Scientist: Which surface does this nanobody cover? The target is an alanine and proline rich membrane protein from the Mycobacterium simiae complex, possibly just one domain.

Target: MGLLAVATSSRQVFDAGSRYLSTKLAEQPATPPDLAAAIQKLANIYQQLAIDYLAEAPDSETNPLIRAGTDAHTTIEGLCK

Starting nanobody: QVQLQESGGGLVQPGGSLRLSCSASGSDFVLISMGWYRQALGKQRELVANIRNGGRTNYIDSVKGRFTISRDNAKNMVYLQMNSLKPEDTAVYFCNALVVEKGPGFHLALYWGQGTQVTVSS

Backbone model:
């Protein structure tokens, strides 16, 4: 059993993802407004997922956020073409 | 990319048991949850059981007390122990996995296996 397997949790990875997106946005002040808004939305969704997984929220609460997260990725990919 | 591989399906008599296995392989991902769905001929695919990275499980009512989902976090494996099988459990069973890929953007993704047939007949 590795240390990373014990230390890594869903909350931790969603927190890391949210911080990564916020940092990338701050590093790129010339980001077009529609792309910046989509990235901020995804960062906010990841914060909510981190909270929900920490609180052991039921699938009825996490599933809509997961769907919103995958949709936001599609939006961001479309805006980056 | 994540690949899912199921095993353990087969033909069994009513009252029998089977154990399904599913492995998640690939690089640079964190496993959020894994689960089993089933699809009987002519019906919509339905959840059977789900297990989160932290161990929280969820089952549909028709399998509670008969099926047990478990996982080996070190191997990225999930298992479904199916006891007291009934003809109505006959279906193709699909493994799925929700992951965050550590590539650009911490991509949230849902993957499916190809399915394994379970047949319960007298």
């Amino acid at each position: 059993m590795g240390l990373l397997a014990v230390a890594t949790s869903s909350r931790q990875v969603f927190d890391a993802g949210s911080r990564y997106l916020s940092t990338k946005l701050a590093e790129q002040p010339a980001t077009p407004p529609d792309l910046a808004a989509a990235i901020q939305k995804l960062a906010n969704i990841y914060q909510q997922l981190a909270i929900d997984y920490l609180a052991e929220a039921p699938d009825s609460e996490t599933n809509p956020l997961i769907r919103a997260g995958t949709d936001a990725h599609t939006t961001i990919e479309g805006l980056c073409k | 990319q994540v690949q899912l591989q199921e095993s353990g399906g087969g033909l069994v008599q009513p009252g029998g048991s089977l154990r399904l296995s599913c492995s998640a392989s690939g690089s640079d991902f964190v496993l959020i949850s894994m689960g089993w769905y089933r699809q009987a001929l002519g019906k919509q695919r339905e959840l059977v059981a789900n297990i989160r990275n932290g161990g929280r499980t969820n089952y549909i009512d028709s399998v509670k007390g008969r099926f047990t989902i478990s996982r080996d976090n070190a191997k990225n494996m999930v298992y479904l122990q199916m006891n007291s099988l009934k003809p109505e459990d006959t279906a193709v069973y699909f493994c799925n996995a929700l992951v965050v890929e550590k590539g650009p953007g911490f991509h949230l993704a849902l993957y499916w296996g190809q399915g394994t047939q379970v047949t319960v007949s007298s």

Colleague: A largely helical face and its adjoining loops. All structures and binding outcomes here are computed, not measured. Numbering is sequential along each chain, and each candidate edits the best nanobody so far, the reference.

Scientist: Would one anticipate weaker binding with F106L, in CDR3?

Colleague: Yes, far weaker. Phe106 lies across the target's Val13, Ala16, Gly17 and Tyr20. Leucine retains only Gly17 and a backbone hydrogen bond to the target's Tyr46. This shallow patch seems to need a broad ring.

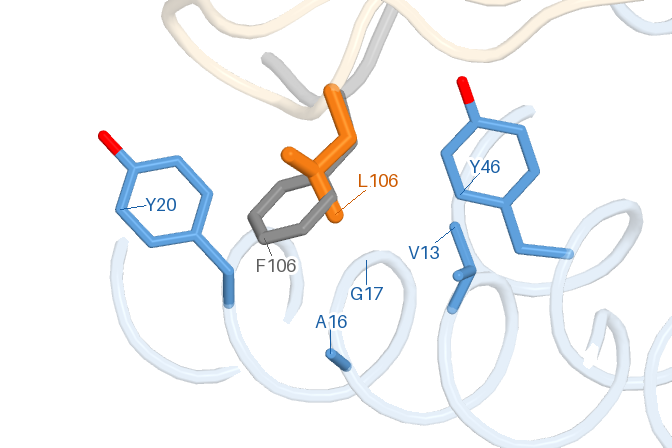
F106L beside Val13, Ala16, Gly17 and Tyr20, with the old side chain gray, the new orange and target residues blue. Only one of the repeated predictions is pictured each time, with dashes for its possible hydrogen bonds; the text follows the consensus of the predictions, so the two can differ.

Scientist: How does I32N, in CDR1, alter the interaction?

Colleague: It is predicted to be greatly diminished, with no reliable placement of the binder. Ile32 nestles against the target's Ser10, Phe14 and Tyr53, where a polar amide probably suits the aromatic rings poorly.

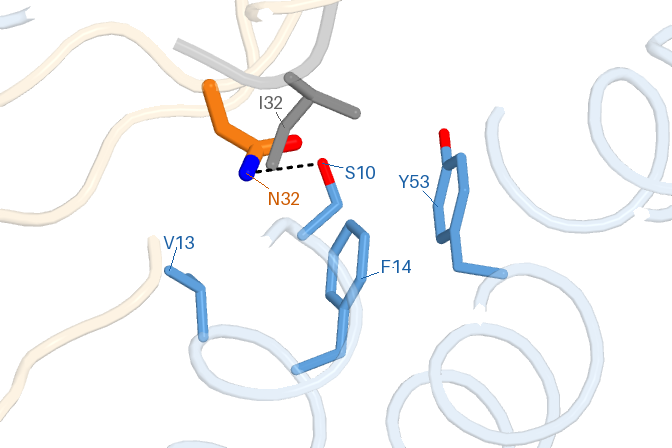
I32N with the target's Ser10, Phe14 and Tyr53.

Scientist: Would you expect H107R, in CDR3, to destabilise the complex?

Colleague: No, it is predicted to stabilise it. Arginine preserves histidine's contact with the target's His73 and adds a salt bridge to Glu77, presumably thanks to its reach and positive charge. This becomes the reference.

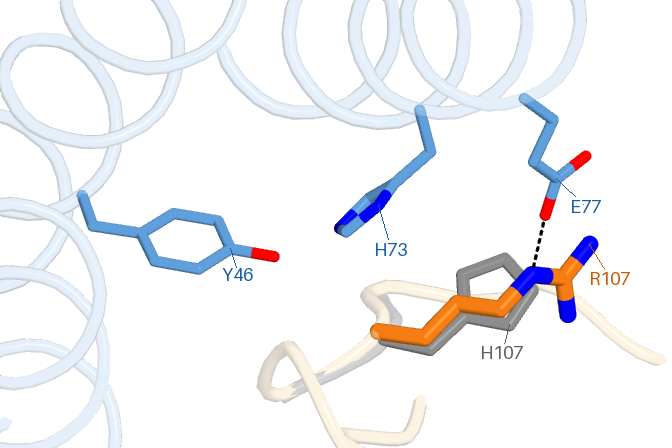
H107R with the target's His73 and Glu77.

Scientist: Should D28I in CDR1, with N53Q and N58T in CDR2, bind less well?

Colleague: No, better binding is anticipated. Both asparagines only graze the target. The longer Gln53 meets the target's Ser9 and hydrogen-bonds to Thr8 and Ser10, while Thr58 hydrogen-bonds to the target's Asp59. Position 28 makes no lasting contact either way. The new bonds plausibly help, but no edit can be credited alone. All three carry forward.

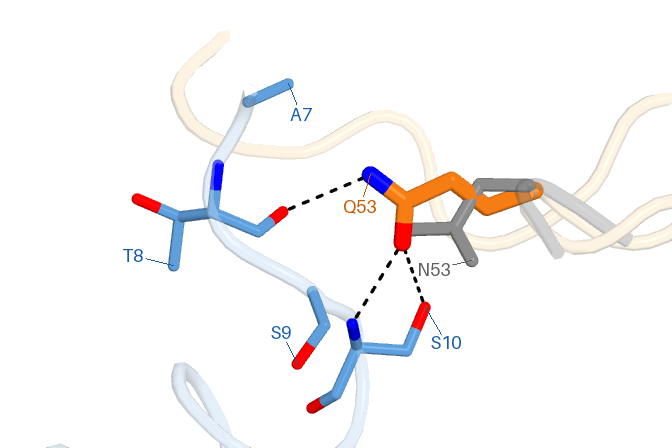
N53Q with the target's Thr8, Ser9 and Ser10.

Scientist: What does R56K in CDR2, with L98W and L108E in CDR3, do to the interaction?

Colleague: The prediction is a severe weakening, with no trustworthy pose. In the reference, Arg56 bonds to the backbone of the target's Glu56, Leu98 touches Ile66, and Leu108 sits among the target's Phe14, Tyr46, Ile66, Gly69 and Thr70. Burying a charge there looks costly, though the other edits may contribute.

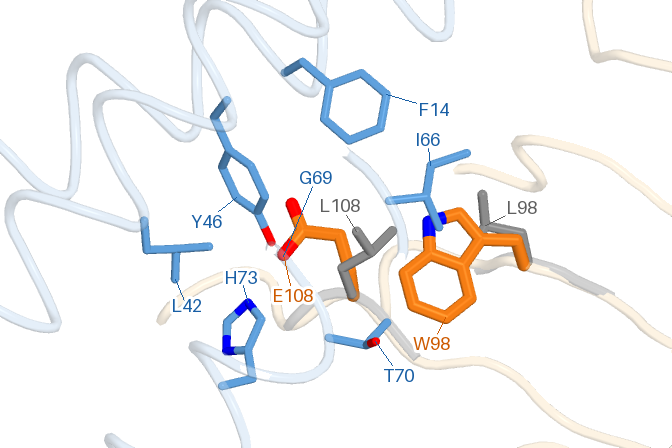
L108E and L98W laid onto the earlier pose, near the target's Phe14, Tyr46 and Ile66.

Scientist: Would N50S in CDR2, with G105A and L108F in CDR3, destabilise the complex?

Colleague: Yes, heavily, by prediction. Positions 50 and 105 skim the target before and after. Phe108 adds packing with the target's Leu49 and His73 but loses leucine's backbone hydrogen bonds to Tyr46 and His73, and the binder's Phe106 loses contacts too. The ring may displace the loop, though it is not tested alone.

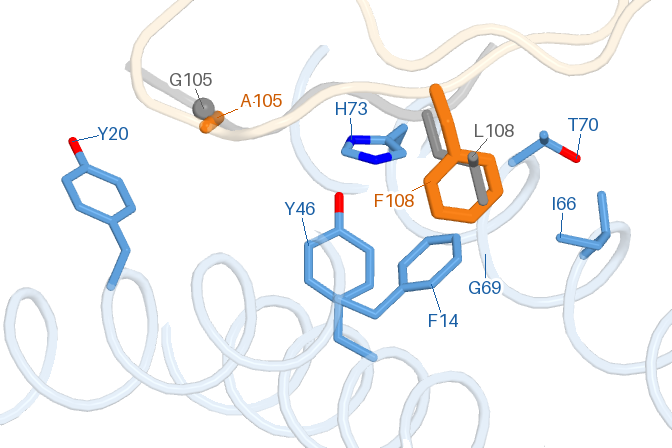
L108F and G105A with the target's Phe14, Tyr20, Tyr46 and His73.

Scientist: Would one anticipate poorer binding from L98I, R107S and A109P, all in CDR3?

Colleague: Yes, much poorer is anticipated, and the pose is uncertain. Serine cannot form Arg107's salt bridge to the target's Glu77. Isoleucine reshapes the side chain facing the target's Ile66, and proline may constrain the backbone where Ala109 brushes the target's Thr70. Their effects cannot be separated.

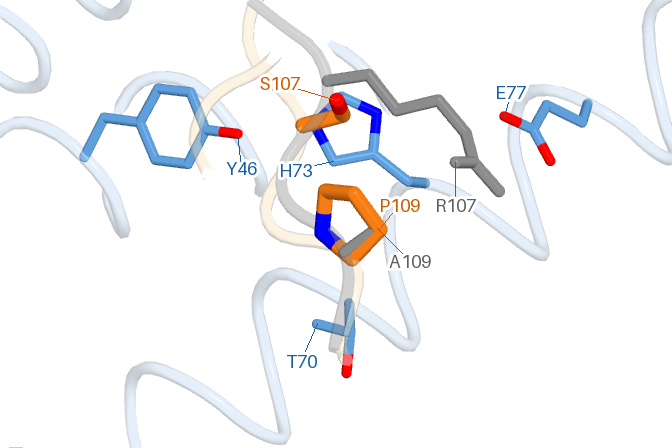
R107S and A109P laid onto the earlier pose, near the target's Thr70, His73 and Glu77.

Scientist: How does V100N, in CDR3, change the interaction?

Colleague: It is sharply diminished in the prediction. Val100 rests against the target's Val13, whereas asparagine finds no stable partner and the binder docks differently. That small hydrophobic contact may help set the orientation.

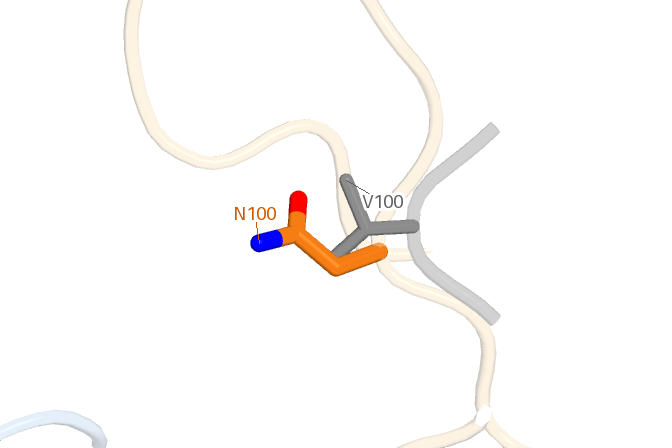
V100N with the old binder laid onto the new pose and no target residue close enough to draw.

Scientist: Would you expect R52K in CDR2, with F106L and A109L in CDR3, to destabilise the complex?

Colleague: Yes, substantial destabilisation is expected, without a dependable pose. Arg52 leans on the target's Tyr53, forms a salt bridge with Asp59, and hydrogen-bonds to Ala57 and Thr62, a network lysine may struggle to match. But F106L already fares badly alone, so this says little about lysine or about enlarging the peripheral Ala109.

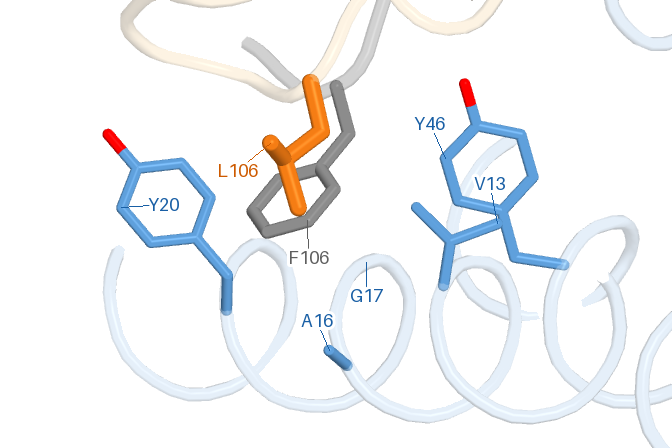
F106L with the target's Val13, Ala16, Gly17 and Tyr20.

Scientist: Should L108S alone bind less well than the reference?

Colleague: Yes, far weaker binding is anticipated, and no pose is convincing. Serine is probably too small and polar to fill leucine's place among the target's Phe14, Tyr46 and Ile66. Together with the glutamate and phenylalanine candidates, this suggests a preference for a medium hydrophobic side chain.

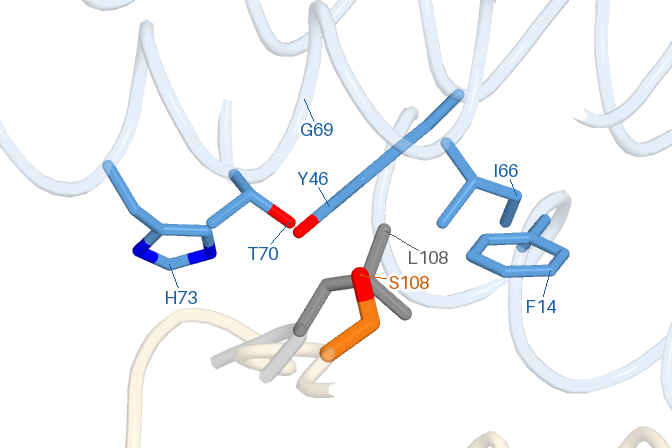
L108S with the target's Phe14, Tyr46 and Ile66.

Scientist: How do F29Y in CDR1, R52Y in CDR2 and G105D in CDR3 alter the interaction?

Colleague: They are predicted to diminish it greatly, leaving the placement unresolved. Tyr52 gives up the charge that pairs with the target's Asp59. Tyr29 adds a hydroxyl to a ring touching the target's Val13, and Asp105 adds bulk and charge near the target's Tyr20. Any of them could be responsible.

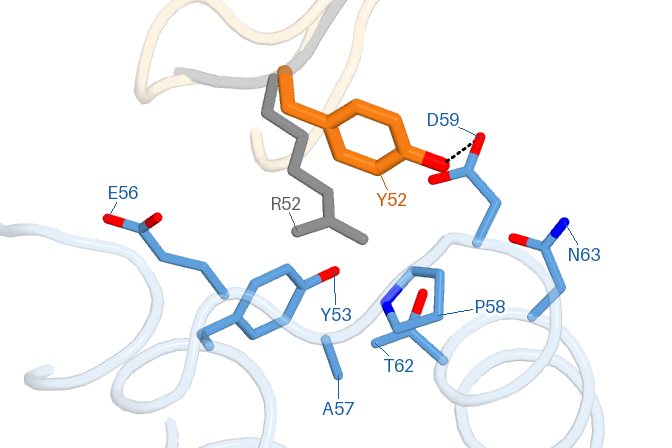
R52Y with the target's Tyr53, Ala57, Asp59 and Thr62.

Scientist: Would I32T destabilise the complex?

Colleague: Yes, a large loss of stability is predicted. Threonine still meets the target's Ser10 and Phe14 but misses Tyr53, and the binder's Val30 slips off the target's Thr8. Sharing isoleucine's branching seems insufficient without its length and hydrophobicity.

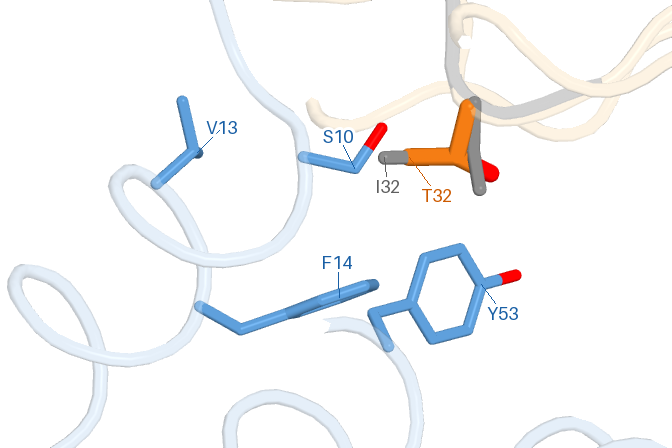
I32T with the target's Ser10, Phe14 and Tyr53.

Scientist: And would one anticipate weaker binding with I32D?

Colleague: Yes, much weaker, with no credible pose predicted. Aspartate would put a charge where isoleucine meets the target's Phe14 and Tyr53. Like the asparagine and threonine candidates, it points to a need for nonpolar bulk.

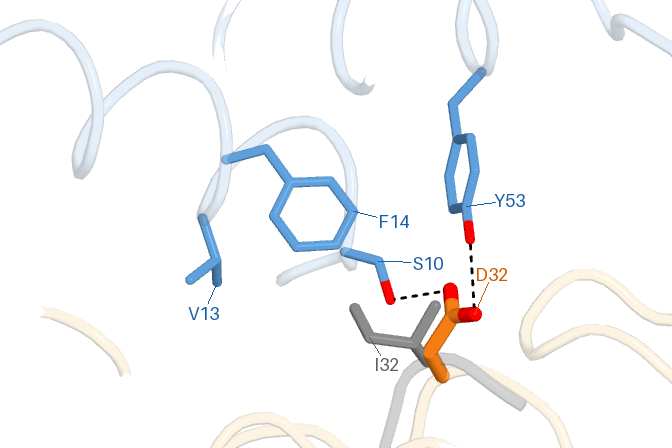
I32D with the target's Ser10, Phe14 and Tyr53.

Scientist: What does L110Q, in CDR3, do to the interaction?

Colleague: The predicted interaction is essentially unaltered. Leu110 has no persistent target contact, and glutamine merely brushes the target's Ile66, so little seems at stake. The reference keeps leucine.

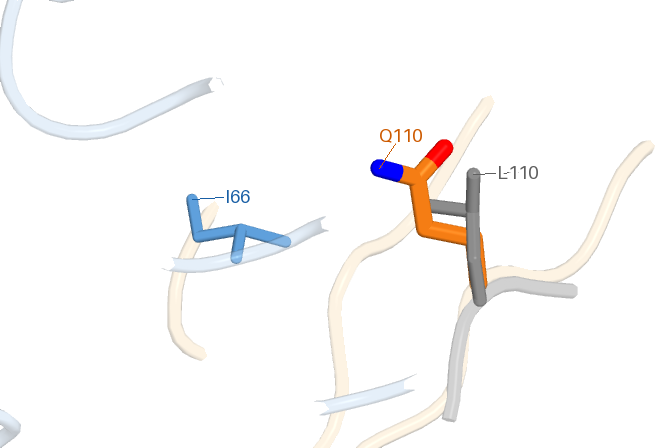
L110Q with the target's Ile66.

Scientist: Would you expect G105Q to destabilise the complex?

Colleague: Yes, it is expected to be less stable. Gly105 lightly touches the target's Tyr20, Leu21 and His73, and glutamine only His73. Such faint contacts explain little. Glycine's flexibility may suit the loop, which would also fit the alanine and aspartate candidates.

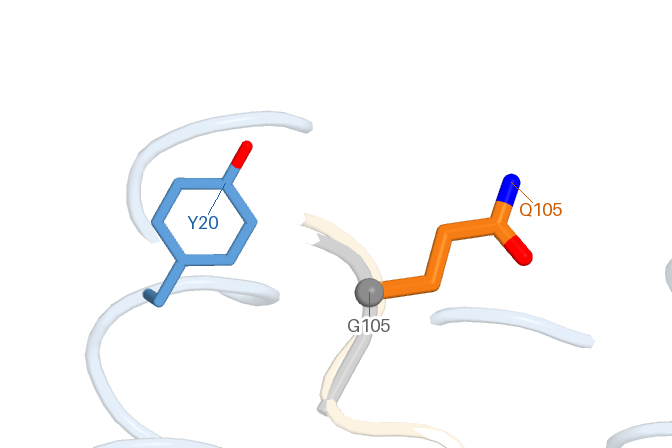
G105Q with the target's Tyr20.

Scientist: Should L110D bind less well?

Colleague: No, comparable binding is anticipated. Neither leucine nor aspartate holds a contact with the target, which probably explains why even a charge is tolerated. The reference is unchanged.

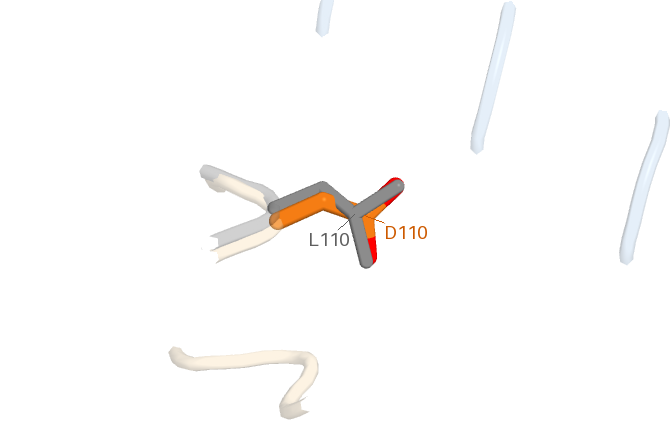
L110D, with no target residue close enough to draw.

Scientist: How does the reversal R107H alter the interaction?

Colleague: It is predicted to be diminished. Histidine still touches the target's His73, but the salt bridge to Glu77 becomes a hydrogen bond. The binder's Phe106 also loses its backbone bond to His73, and Leu108 its contact with the target's Ile66. Arginine's charge pairing may steady this whole stretch, and it stays.

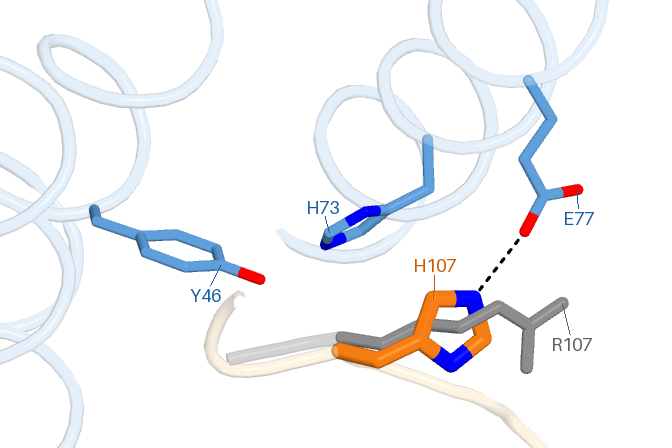
R107H with the target's His73 and Glu77.

Scientist: Would G54S, in CDR2, destabilise the complex?

Colleague: No, the modelled complex is stabilised. Gly54 has no regular partner, while serine hydrogen-bonds to the target's Glu56, and the binder's Arg52 gains a salt bridge to that same glutamate. The small hydroxyl may help hold the acid within arginine's reach. This edit is kept.

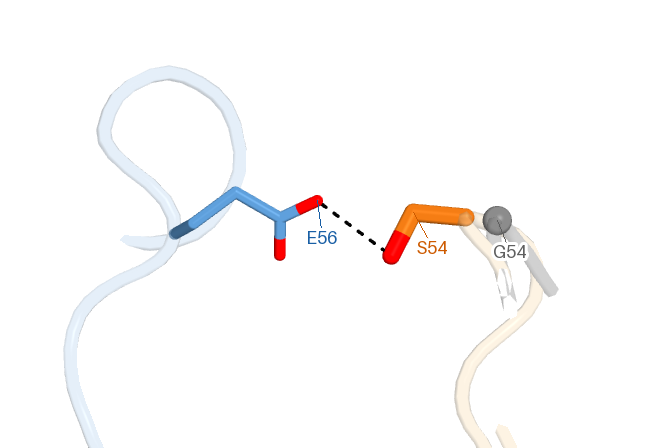
G54S with the target's Glu56.

Scientist: Which design comes out best overall?

Colleague: That one, carrying D28I, N53Q, G54S, N58T and H107R. It has a confidently modelled interface and is predicted to bind far better than the start.

Final nanobody: QVQLQESGGGLVQPGGSLRLSCSASGSIFVLISMGWYRQALGKQRELVANIRQSGRTTYIDSVKGRFTISRDNAKNMVYLQMNSLKPEDTAVYFCNALVVEKGPGFRLALYWGQGTQVTVSS

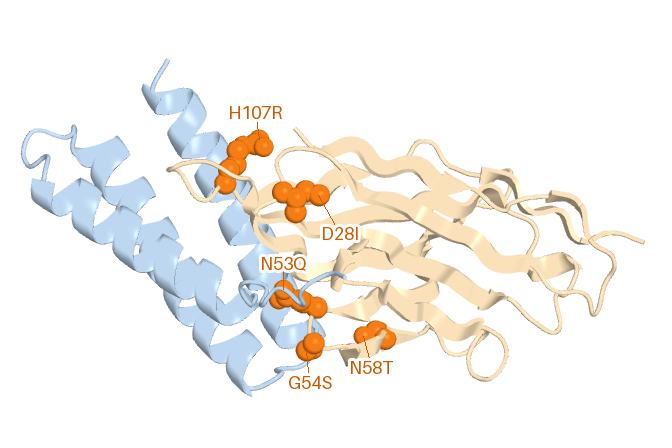
The final complex, with the target pale blue, the binder pale orange and side chains differing from the start as orange spheres.

Scientist: So what does this target want from a binder?

Colleague: The predictions favor a hydrophobic centre with polar partners around it. The centre takes the binder's Ile32 against the target's Phe14 and Tyr53, Val100 against Val13, the ring of Phe106 over Val13 through Tyr20, and Leu108 among Phe14, Tyr46 and Ile66.

At the rim, they favor the binder's Arg107 for the target's Glu77, and Ser54 for Glu56. Arg52, pairing with the target's Glu56 and Asp59, and the hydrogen-bonding Gln53 and Thr58 also look useful, though none is tested singly.

They disfavor smaller or polar side chains in the centre, glutamine in place of Gly105, and possibly extra bulk at 108. The binder's position 110 appears free to be polar or charged.